The target was a helix-turn-helix type 11 domain-containing protein from Nostocaceae, possibly just one domain of it, and the binder was an antibody Fv.

Target sequence: MTQVNCSTEVRERTEIIISSDMISLYEKQFSRQEVAKELNISVRTLTRYLEFAIGLIPDLSVYVDEFGTLNRRRIDSCHVEYLREVTDLLKNFSKERVISILTRKYSPIEND

Starting Fv: VH: EVQLQQSGPELVKPGASVKMSCKASGYNFTIFFMHWVKQKPGQGLEWIGYIYPLEGYTKYNEKFKGKATLTSDKSSSTAYMELSSLTSEDSAVYYCARFYVKNYWGQGTLVTVSA VL: DIVMTQSPATLSVTPGDRVSLSCRASQSVGSYLHWYRQKSHESPRLLIKYASTLASGIPSRFSGSGSGSDFTLSINSVEPEDVGVYYCQNTYQGTYTFGSGTKLEIK

Modelled complex:
């Protein structure tokens, strides 16, 4: 499976012509079952990690409404790497440490 | 509808402590940071810190470490701020705010420290 | 610490005027810069997020521009209801620093 670089900094710095093949990769979406399988976790664990990460990673706000209800939106390919990052961090660090790392990196505020 | 309802005004003496509340309604309290912001009369906004109620994690502006203590109660969807060792410099309106996914502010709590 | 400097401190205008409010950061904050308006005796209200994106329910006469360390809030035709204090806010790297404020008055 081809990894897509979803870094906002990288996308903003590269003002090059993007081929139609690259556009197709950016638009791919996965079911939560597919993401859970890719990350080698249960769907229930994926839901817990998504809920944990929504307040820490602004790009993940598309999966929650203003009332805090998780929607059933399929996972954008760009966002799988956020969930992999969360999964890997939680394997190696306490939740407190993970919150500190992610809040420094992502600076959460209102995102449409 | 999302609402942040703050506790009423406080008149307190120097050296005392005060604890104010911010009750959230209309949304899942636990997954959104709750921020606190100070505004002295006629002056600008100053960020105090936040609490992440899901995990109980707090972060403070260095200026307010030792002055402010942020807590929450998930069962009542209420965030709290305690200010200790009050001086006249602590006289201000204090706001709670949720900045993320949508931006919501409480109405403010006026604290007056009077000798 | 990132210092947010707003200018001018006070701006007196006539309804219908075009105005620009400046916010400068002591170091780059990328696009993590937001604008609020606070009317007298009210809580602040978000106007612009991420330097240039209009917040929900905000009139189109408001716009924002800039990136890095220099940012501008523009009002293309000031209305009497726009009286208040305007604050920029930096959220870069998990900080939440407000600027000094610009007071907008009607002559």
């Amino acid at each position: 499976m081809t990894q897509v670089n979803c870094s906002t900094e990288v996308r903003e710095r590269t003002e090059i012509i993007i081929s139609s093949d690259m556009i197709s990769l950016y638009e791919k979406q996965f079911s939560r079952q597919e993401v859970a399988k890719e990350l080698n976790i249960s769907v229930r664990t994926l839901t817990r990690y998504l809920e944990f990460a929504i307040g820490l990673i602004p790009d993940l706000s598309v999966y929650v409404d203003e009332f805090g209800t998780l929607n059933r939106r399929r996972i954008d390919s760009c966002h799988v790497e956020y969930l992999r990052e969360v999964t890997d961090l939680l394997k190696n660090f306490s939740k407190e440490r993970v919150i500190s790392i992610l809040t420094r990196k992502y600076s959460p505020i209102e995102n449409d | 509808e999302v609402q942040l309802q703050q506790s009423g005004p406080e008149l307190v003496k120097p050296g005392a402590s005060v604890k104010m509340s911010c009750k959230a309604s209309g949304y899942n309290f636990t997954i959104f940071f709750m921020h606190w912001v100070k505004q002295k009369p006629g002056q600008g906004l100053e960020w105090i810190g936040y609490i992440y109620p899901l995990e109980g994690y707090t972060k403070y502006n260095e200026k307010f470490k030792g002055k402010a203590t942020l807590t929450s109660d998930k069962s009542s969807s209420t965030a709290y701020m305690e200010l200790s060792s009050l001086t006249s410099e602590d006289s201000a309106v204090y706001y709670c705010a949720r900045f993320y996914v949508k931006n919501y502010w409480g109405q403010g709590t006026l604290v007056t420290v009077s000798a | 610490d990132i210092v947010m400097t707003q200018s001018p401190a006070t701006l007196s205008v006539t309804p219908g005027d075009r105005v620009s409010l400046s916010c400068r950061a002591s170091q780059s904050v990328g696009s993590y810069l937001h604008w609020y308006r606070q009317k007298s005796h009210e809580s602040p209200r978000l106007l612009i997020k991420y330097a240039s994106t209009l917040a929900s329910g905000i009139p189109s006469r408001f716009s924002g521009s800039g990136s890095g360390s220099d940012f501008t809030l523009s009002i293309n035709s000031v209305e009497p209801e726009d009286v208040g204090v305007y604050y920029c806010q930096n959220t870069y790297q998990g900080t939440y620093t407000f600027g000094s404020g610009t007071k907008l008055e009607i002559k």

The site combined helical surface, including E51, F52, I54 and the stretch from K95 to T103, with loops around G55, F67 and the C-terminal tail from S107 to D112. Binder residues carry H: or L: for the heavy or light chain, target residues have no prefix, and numbering is sequential along each chain. Every structure and outcome here was computed, not measured. Each design added a mutation to the reference, meaning the best design up to that point.

The first design made H:F99M in CDR-H3, where the phenylalanine lay against I109 and formed a main-chain hydrogen bond with E110. Against the reference, it was predicted to be about equivalent, and it was not kept. Methionine preserved the hydrogen bond but lost the I109 packing, which suggested that the aromatic ring itself was dispensable.

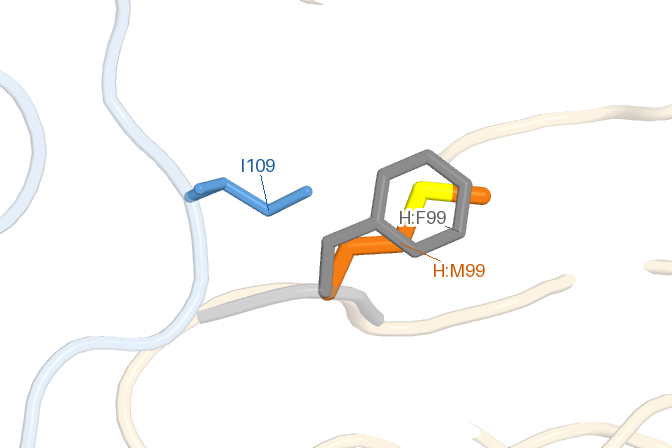
H:F99M beside target I109, with the old side chain in gray, the new one in orange and the target in blue. Only one of the repeated predictions is pictured each time, with dashes for its possible hydrogen bonds; the text follows the consensus of the predictions, so the two can differ.

H:G26R replaced a CDR-H1 glycine that only grazed F67. This variant was modelled as a stronger binder than the reference and took its place. The arginine also did no more than graze F67, so the contacts did not explain the gain.

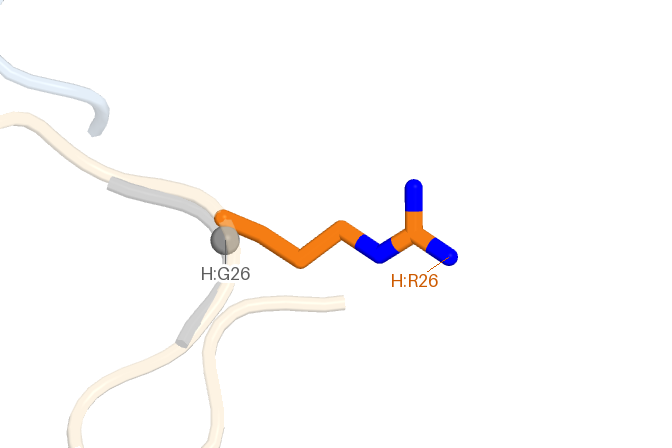
H:G26R, with no target residue near enough to be drawn.

H:V101P changed a CDR-H3 valine whose backbone was hydrogen-bonded to that of N111. Predicted binding improved, and the proline was carried forward. The N111 bond remained while the interface shifted around it. H:N28 gained a hydrogen bond to the G68 backbone, H:F32 packed on I54 and H:K102 on E110, whereas H:V2 left F67, H:I31 left G68 and H:F33 left T103. Proline restricts backbone rotation, so it may have held the loop in a shape suited to the target's tail.

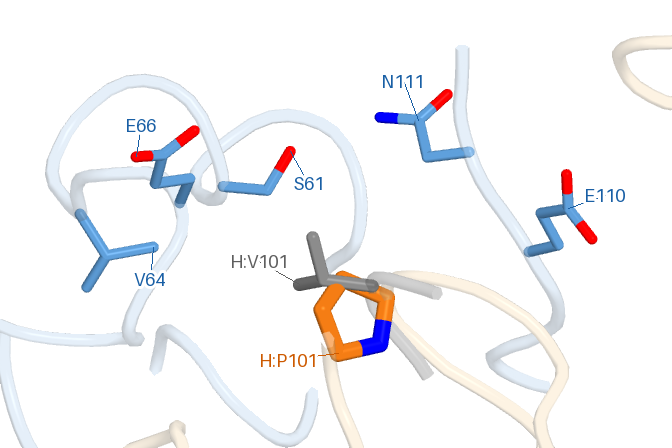
H:V101P with target S61, V64, E66, E110 and N111.

H:Y57F removed the hydroxyl from a CDR-H2 tyrosine resting on E96 and I99. The computed verdict was impairment, and the tyrosine stayed. Phenylalanine packed on the same residues, so the contacts offered no clear cause. A polar tip may simply have been better suited to a spot beside a charged glutamate.

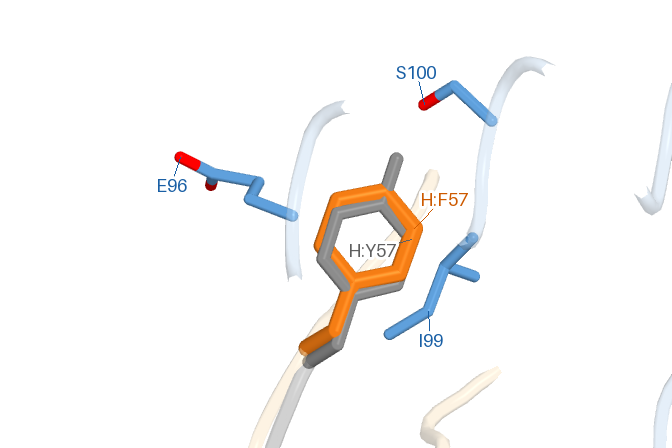
H:Y57F with target E96, I99 and S100.

H:F32L altered a CDR-H1 ring that lay across I54, G55 and G68. Expected affinity fell sharply, and the mutation was dropped. The complex could no longer be modelled with confidence. Glycines leave the target's backbone exposed, and a broad, flat ring probably covered that surface better than a branched leucine could.

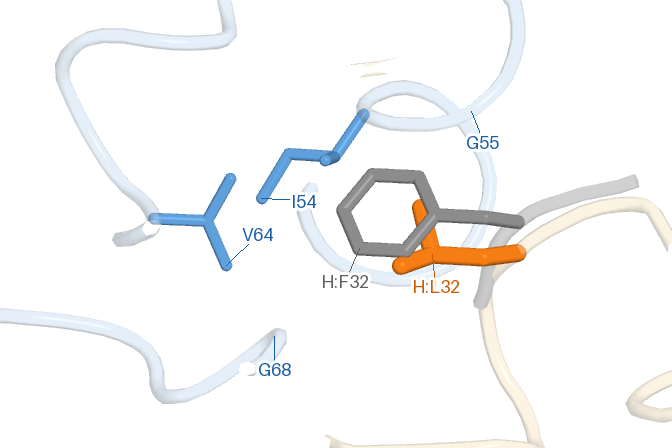
H:F32L with target I54, G55, V64 and G68.

H:L54A shortened a CDR-H2 leucine that packed against F52. The prediction was far worse than for the reference, which stood. No reliable binding arrangement emerged. Alanine presumably lacked the reach to meet the aromatic ring, leaving a hydrophobic patch uncovered.

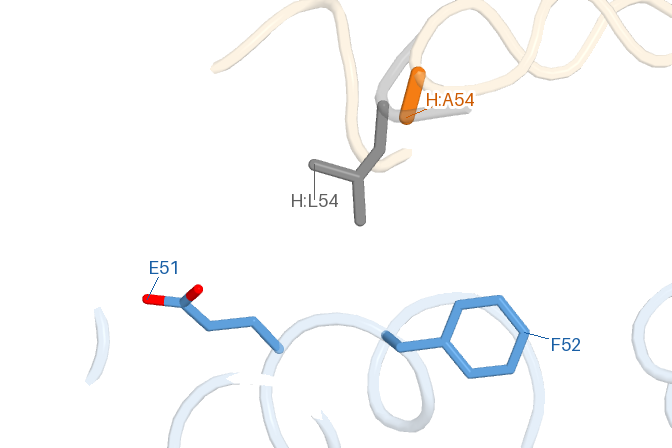
H:L54A with target E51 and F52.

The next design made H:I31Q in CDR-H1, where isoleucine leaned on E51. It was predicted to be a much weaker binder and was set aside. Its placement on the target was uncertain, so no new contacts could be assigned. Although glutamine can hydrogen-bond to glutamate, the isoleucine had probably been useful as a compact nonpolar surface against the carbon portion of E51.

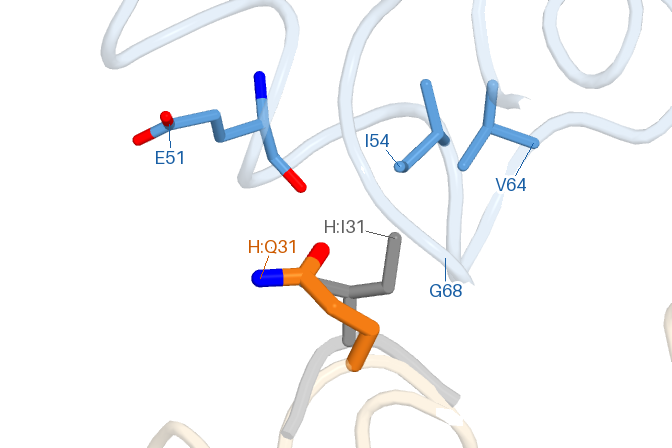
H:I31Q with target E51, I54, V64 and G68.

L:Y50A removed a CDR-L2 tyrosine that both packed on I109 and hydrogen-bonded to its backbone. Modelled binding deteriorated, so the tyrosine was retained. Alanine made no consistent contact with the target. The light chain had likely lost part of its hold on the tail, though this mutation could not separate the value of the ring from that of the hydrogen bond.

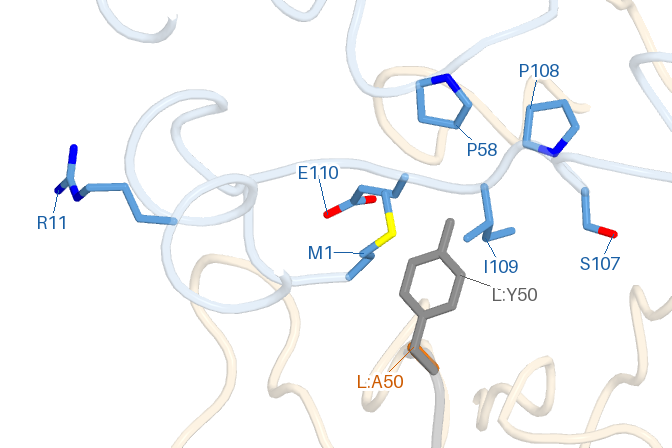
L:Y50A with target M1, R11, P58, S107, P108, I109 and E110.

H:F99G returned to the phenylalanine that touched I109 and paired with the E110 backbone. The predicted result was severe impairment, and the reference was unchanged. Glycine kept the E110 bond, but H:Y100 lost its packing on P108, and the hydrogen bonds from H:N103 to E110 and H:N28 to G68 disappeared. New packing of H:V2 on F67, H:I31 on G68 and H:F32 on V64 did not compensate. Since methionine had been tolerated without packing on I109, the likelier problem was that glycine left CDR-H3 too flexible or poorly supported.

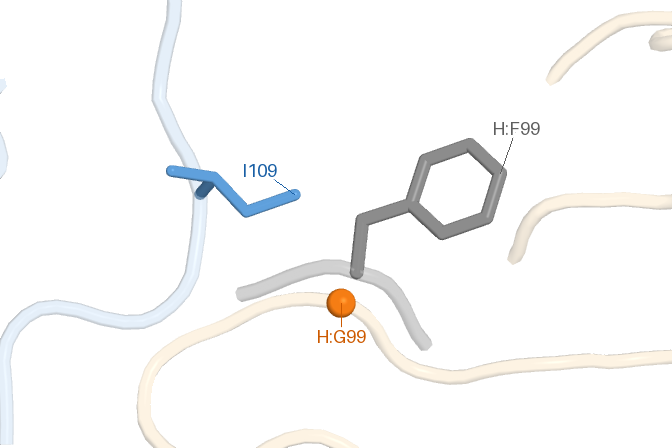
H:F99G beside target I109.

L:T91N changed a CDR-L3 threonine that hydrogen-bonded to S107 through its own backbone. Computed affinity climbed, and this design became the reference. Asparagine kept that bond and added hydrogen bonds to the backbone of S107 and P108. L:Y96 also bonded to the P108 backbone, H:I31 and H:F33 regained G68 and T103 respectively, and L:Y50 lost its hydrogen bond to I109. The amide extends farther than the threonine hydroxyl, which probably let it satisfy exposed main-chain groups in the tail.

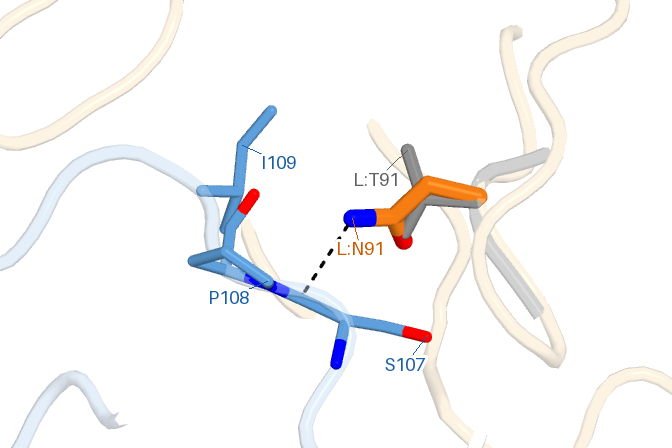
L:T91N with target S107, P108 and I109.

H:Y57K put a positive charge in place of the tyrosine lying on E96 and I99. It was predicted to be far worse than the reference and was discarded. The model found no dependable fit for the complex. A salt bridge to E96 might have seemed possible, but a thin, flexible lysine was probably a poor substitute for a ring covering I99.

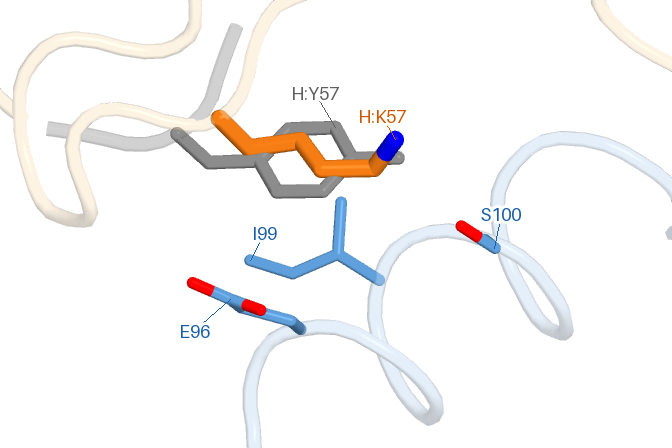
H:Y57K with target E96, I99 and S100.

H:L54V revisited the CDR-H2 leucine, which in this reference only brushed E51 and F52. The variant was modelled as a much weaker binder and was not adopted. As with alanine, the binding geometry was left unresolved. Both replacements were shorter than leucine, suggesting that reach mattered, although such light contact did not fully account for so large a loss.

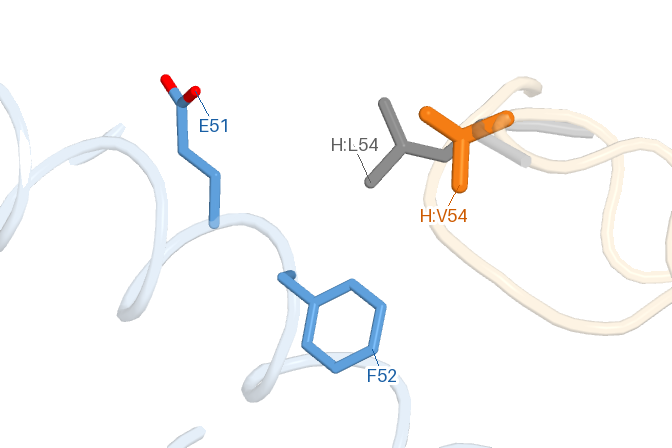
H:L54V with target E51 and F52.

L:Y92L exchanged a CDR-L3 tyrosine that sat just within reach of S107. Expected binding deteriorated, and the reference stood. Leucine made the same marginal contact, so the interface gave no explanation. The tyrosine may have helped shape the loop that carried L:N91.

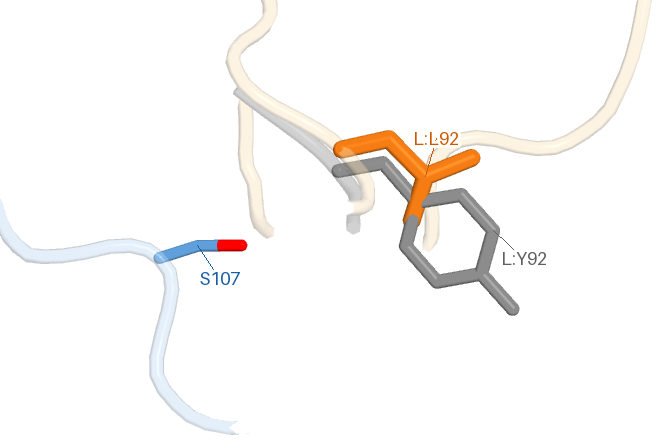
L:Y92L beside target S107.

H:Y52H altered a CDR-H2 tyrosine that hydrogen-bonded to the backbone of F52 and packed on L56 and I99. The computed verdict was a large impairment, and the mutation was rejected. Histidine retained only the I99 packing. Elsewhere, H:E55 came away from F52, H:F32 left I54 and H:N28 lost its bond to G68, while H:V2, H:I31 and H:F33 picked up F67, I54 and I99 respectively. The smaller ring apparently could not span the hydrophobic residues and still reach the backbone.

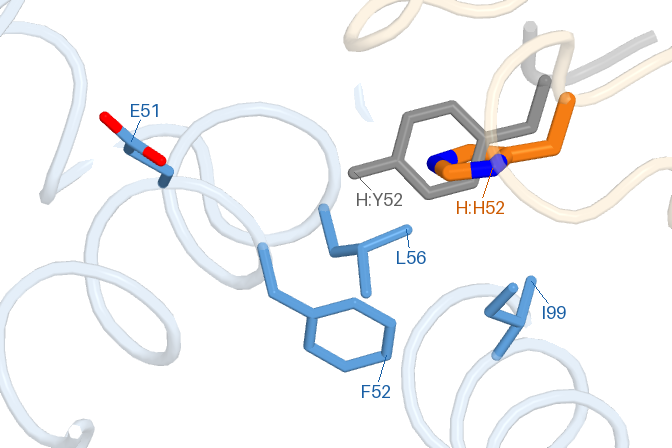
H:Y52H with target E51, F52, L56 and I99.

H:Y57R placed arginine where the tyrosine packed on E96 and I99. Predicted affinity dropped steeply, and the tyrosine again stayed. No trustworthy model of the bound state resulted. The nearby K95 and R97 may have made a positive charge unwelcome despite E96. Together with lysine and phenylalanine, this suggested that the position preferred a neutral ring with a polar tip.

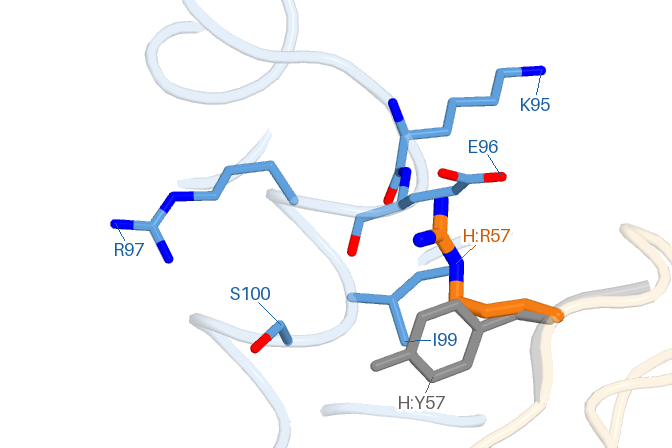
H:Y57R laid onto the earlier design's pose, with target K95, E96, R97, I99 and S100.

H:F33Q replaced a CDR-H1 phenylalanine packed against L56 and T103. Its prediction was far worse than that of the reference, and it was not kept. Glutamine merely skimmed G55, L56 and T103, and the return of the hydrogen bond from L:Y50 to the I109 backbone did not offset this. Placing a polar amide on this largely nonpolar surface probably gave up hydrophobic packing for little in return.

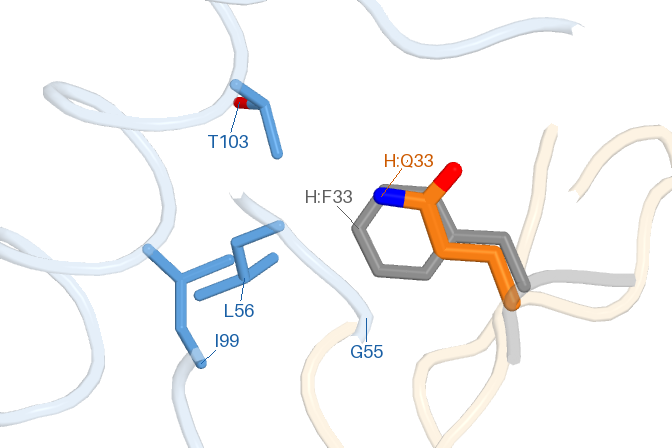
H:F33Q with target G55, L56, I99 and T103.

H:F33M changed the same phenylalanine on L56 and T103. The variant was predicted to be the stronger binder and became the reference. Methionine kept T103 and traded L56 for P108. L:N91 and L:Y96 now packed on I109, and L:Y50 on N111, while H:F99 left I109, L:Y32 left S107 and H:P101 lost its backbone bond with N111. Methionine is flexible like glutamine but nonpolar like phenylalanine, so it may have preserved hydrophobic contact while letting the tail settle against the light chain.

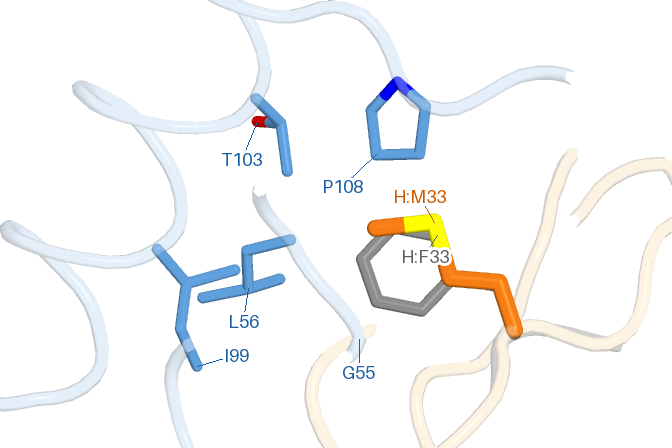
H:F33M with target G55, L56, I99, T103 and P108.

That design was the best overall, combining H:G26R, H:V101P, L:T91N and H:F33M. It was predicted to bind far better than the starting Fv, and its interface was modelled with confidence.

Final Fv: VH: EVQLQQSGPELVKPGASVKMSCKASRYNFTIFMMHWVKQKPGQGLEWIGYIYPLEGYTKYNEKFKGKATLTSDKSSSTAYMELSSLTSEDSAVYYCARFYPKNYWGQGTLVTVSA VL: DIVMTQSPATLSVTPGDRVSLSCRASQSVGSYLHWYRQKSHESPRLLIKYASTLASGIPSRFSGSGSGSDFTLSINSVEPEDVGVYYCQNNYQGTYTFGSGTKLEIK

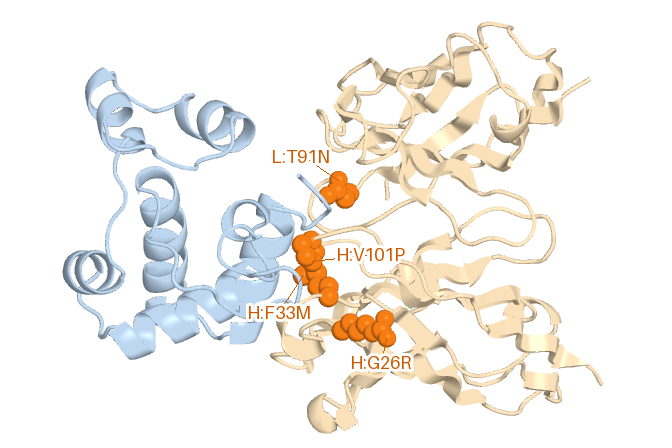
The final complex, with the target in pale blue, the binder in pale orange and the side chains that differ from the start as orange spheres.

On the helical part of this target and its adjoining loops, the predictions favored nonpolar side chains of the proper size and shape. These were isoleucine at H:31 against E51, a flat ring at H:32 over I54, G55 and G68, methionine at H:33 against T103 and P108, and leucine at H:54 beside F52. Tyrosine was preferred at H:52, where it joined packing to a backbone hydrogen bond, and at H:57 over E96 and I99.

Along the tail, the predictions favored an amide at L:91 for the exposed backbone, tyrosine at L:50 against I109, a substantial side chain at H:99 and proline at H:101. They also preferred arginine at H:26 and tyrosine at L:92, for reasons the contacts did not reveal. H:Y100 lay between the G55 region and the tail, and salt bridges linked H:E55 to K95 and both H:K102 and L:K49 to E110, but none of these binder residues was varied. The changes to avoid, by these predictions, were glutamine at H:31 or H:33, smaller side chains at H:32, H:52, H:54 or L:50, glycine at H:99, and loss of the hydroxyl or addition of positive charge at H:57.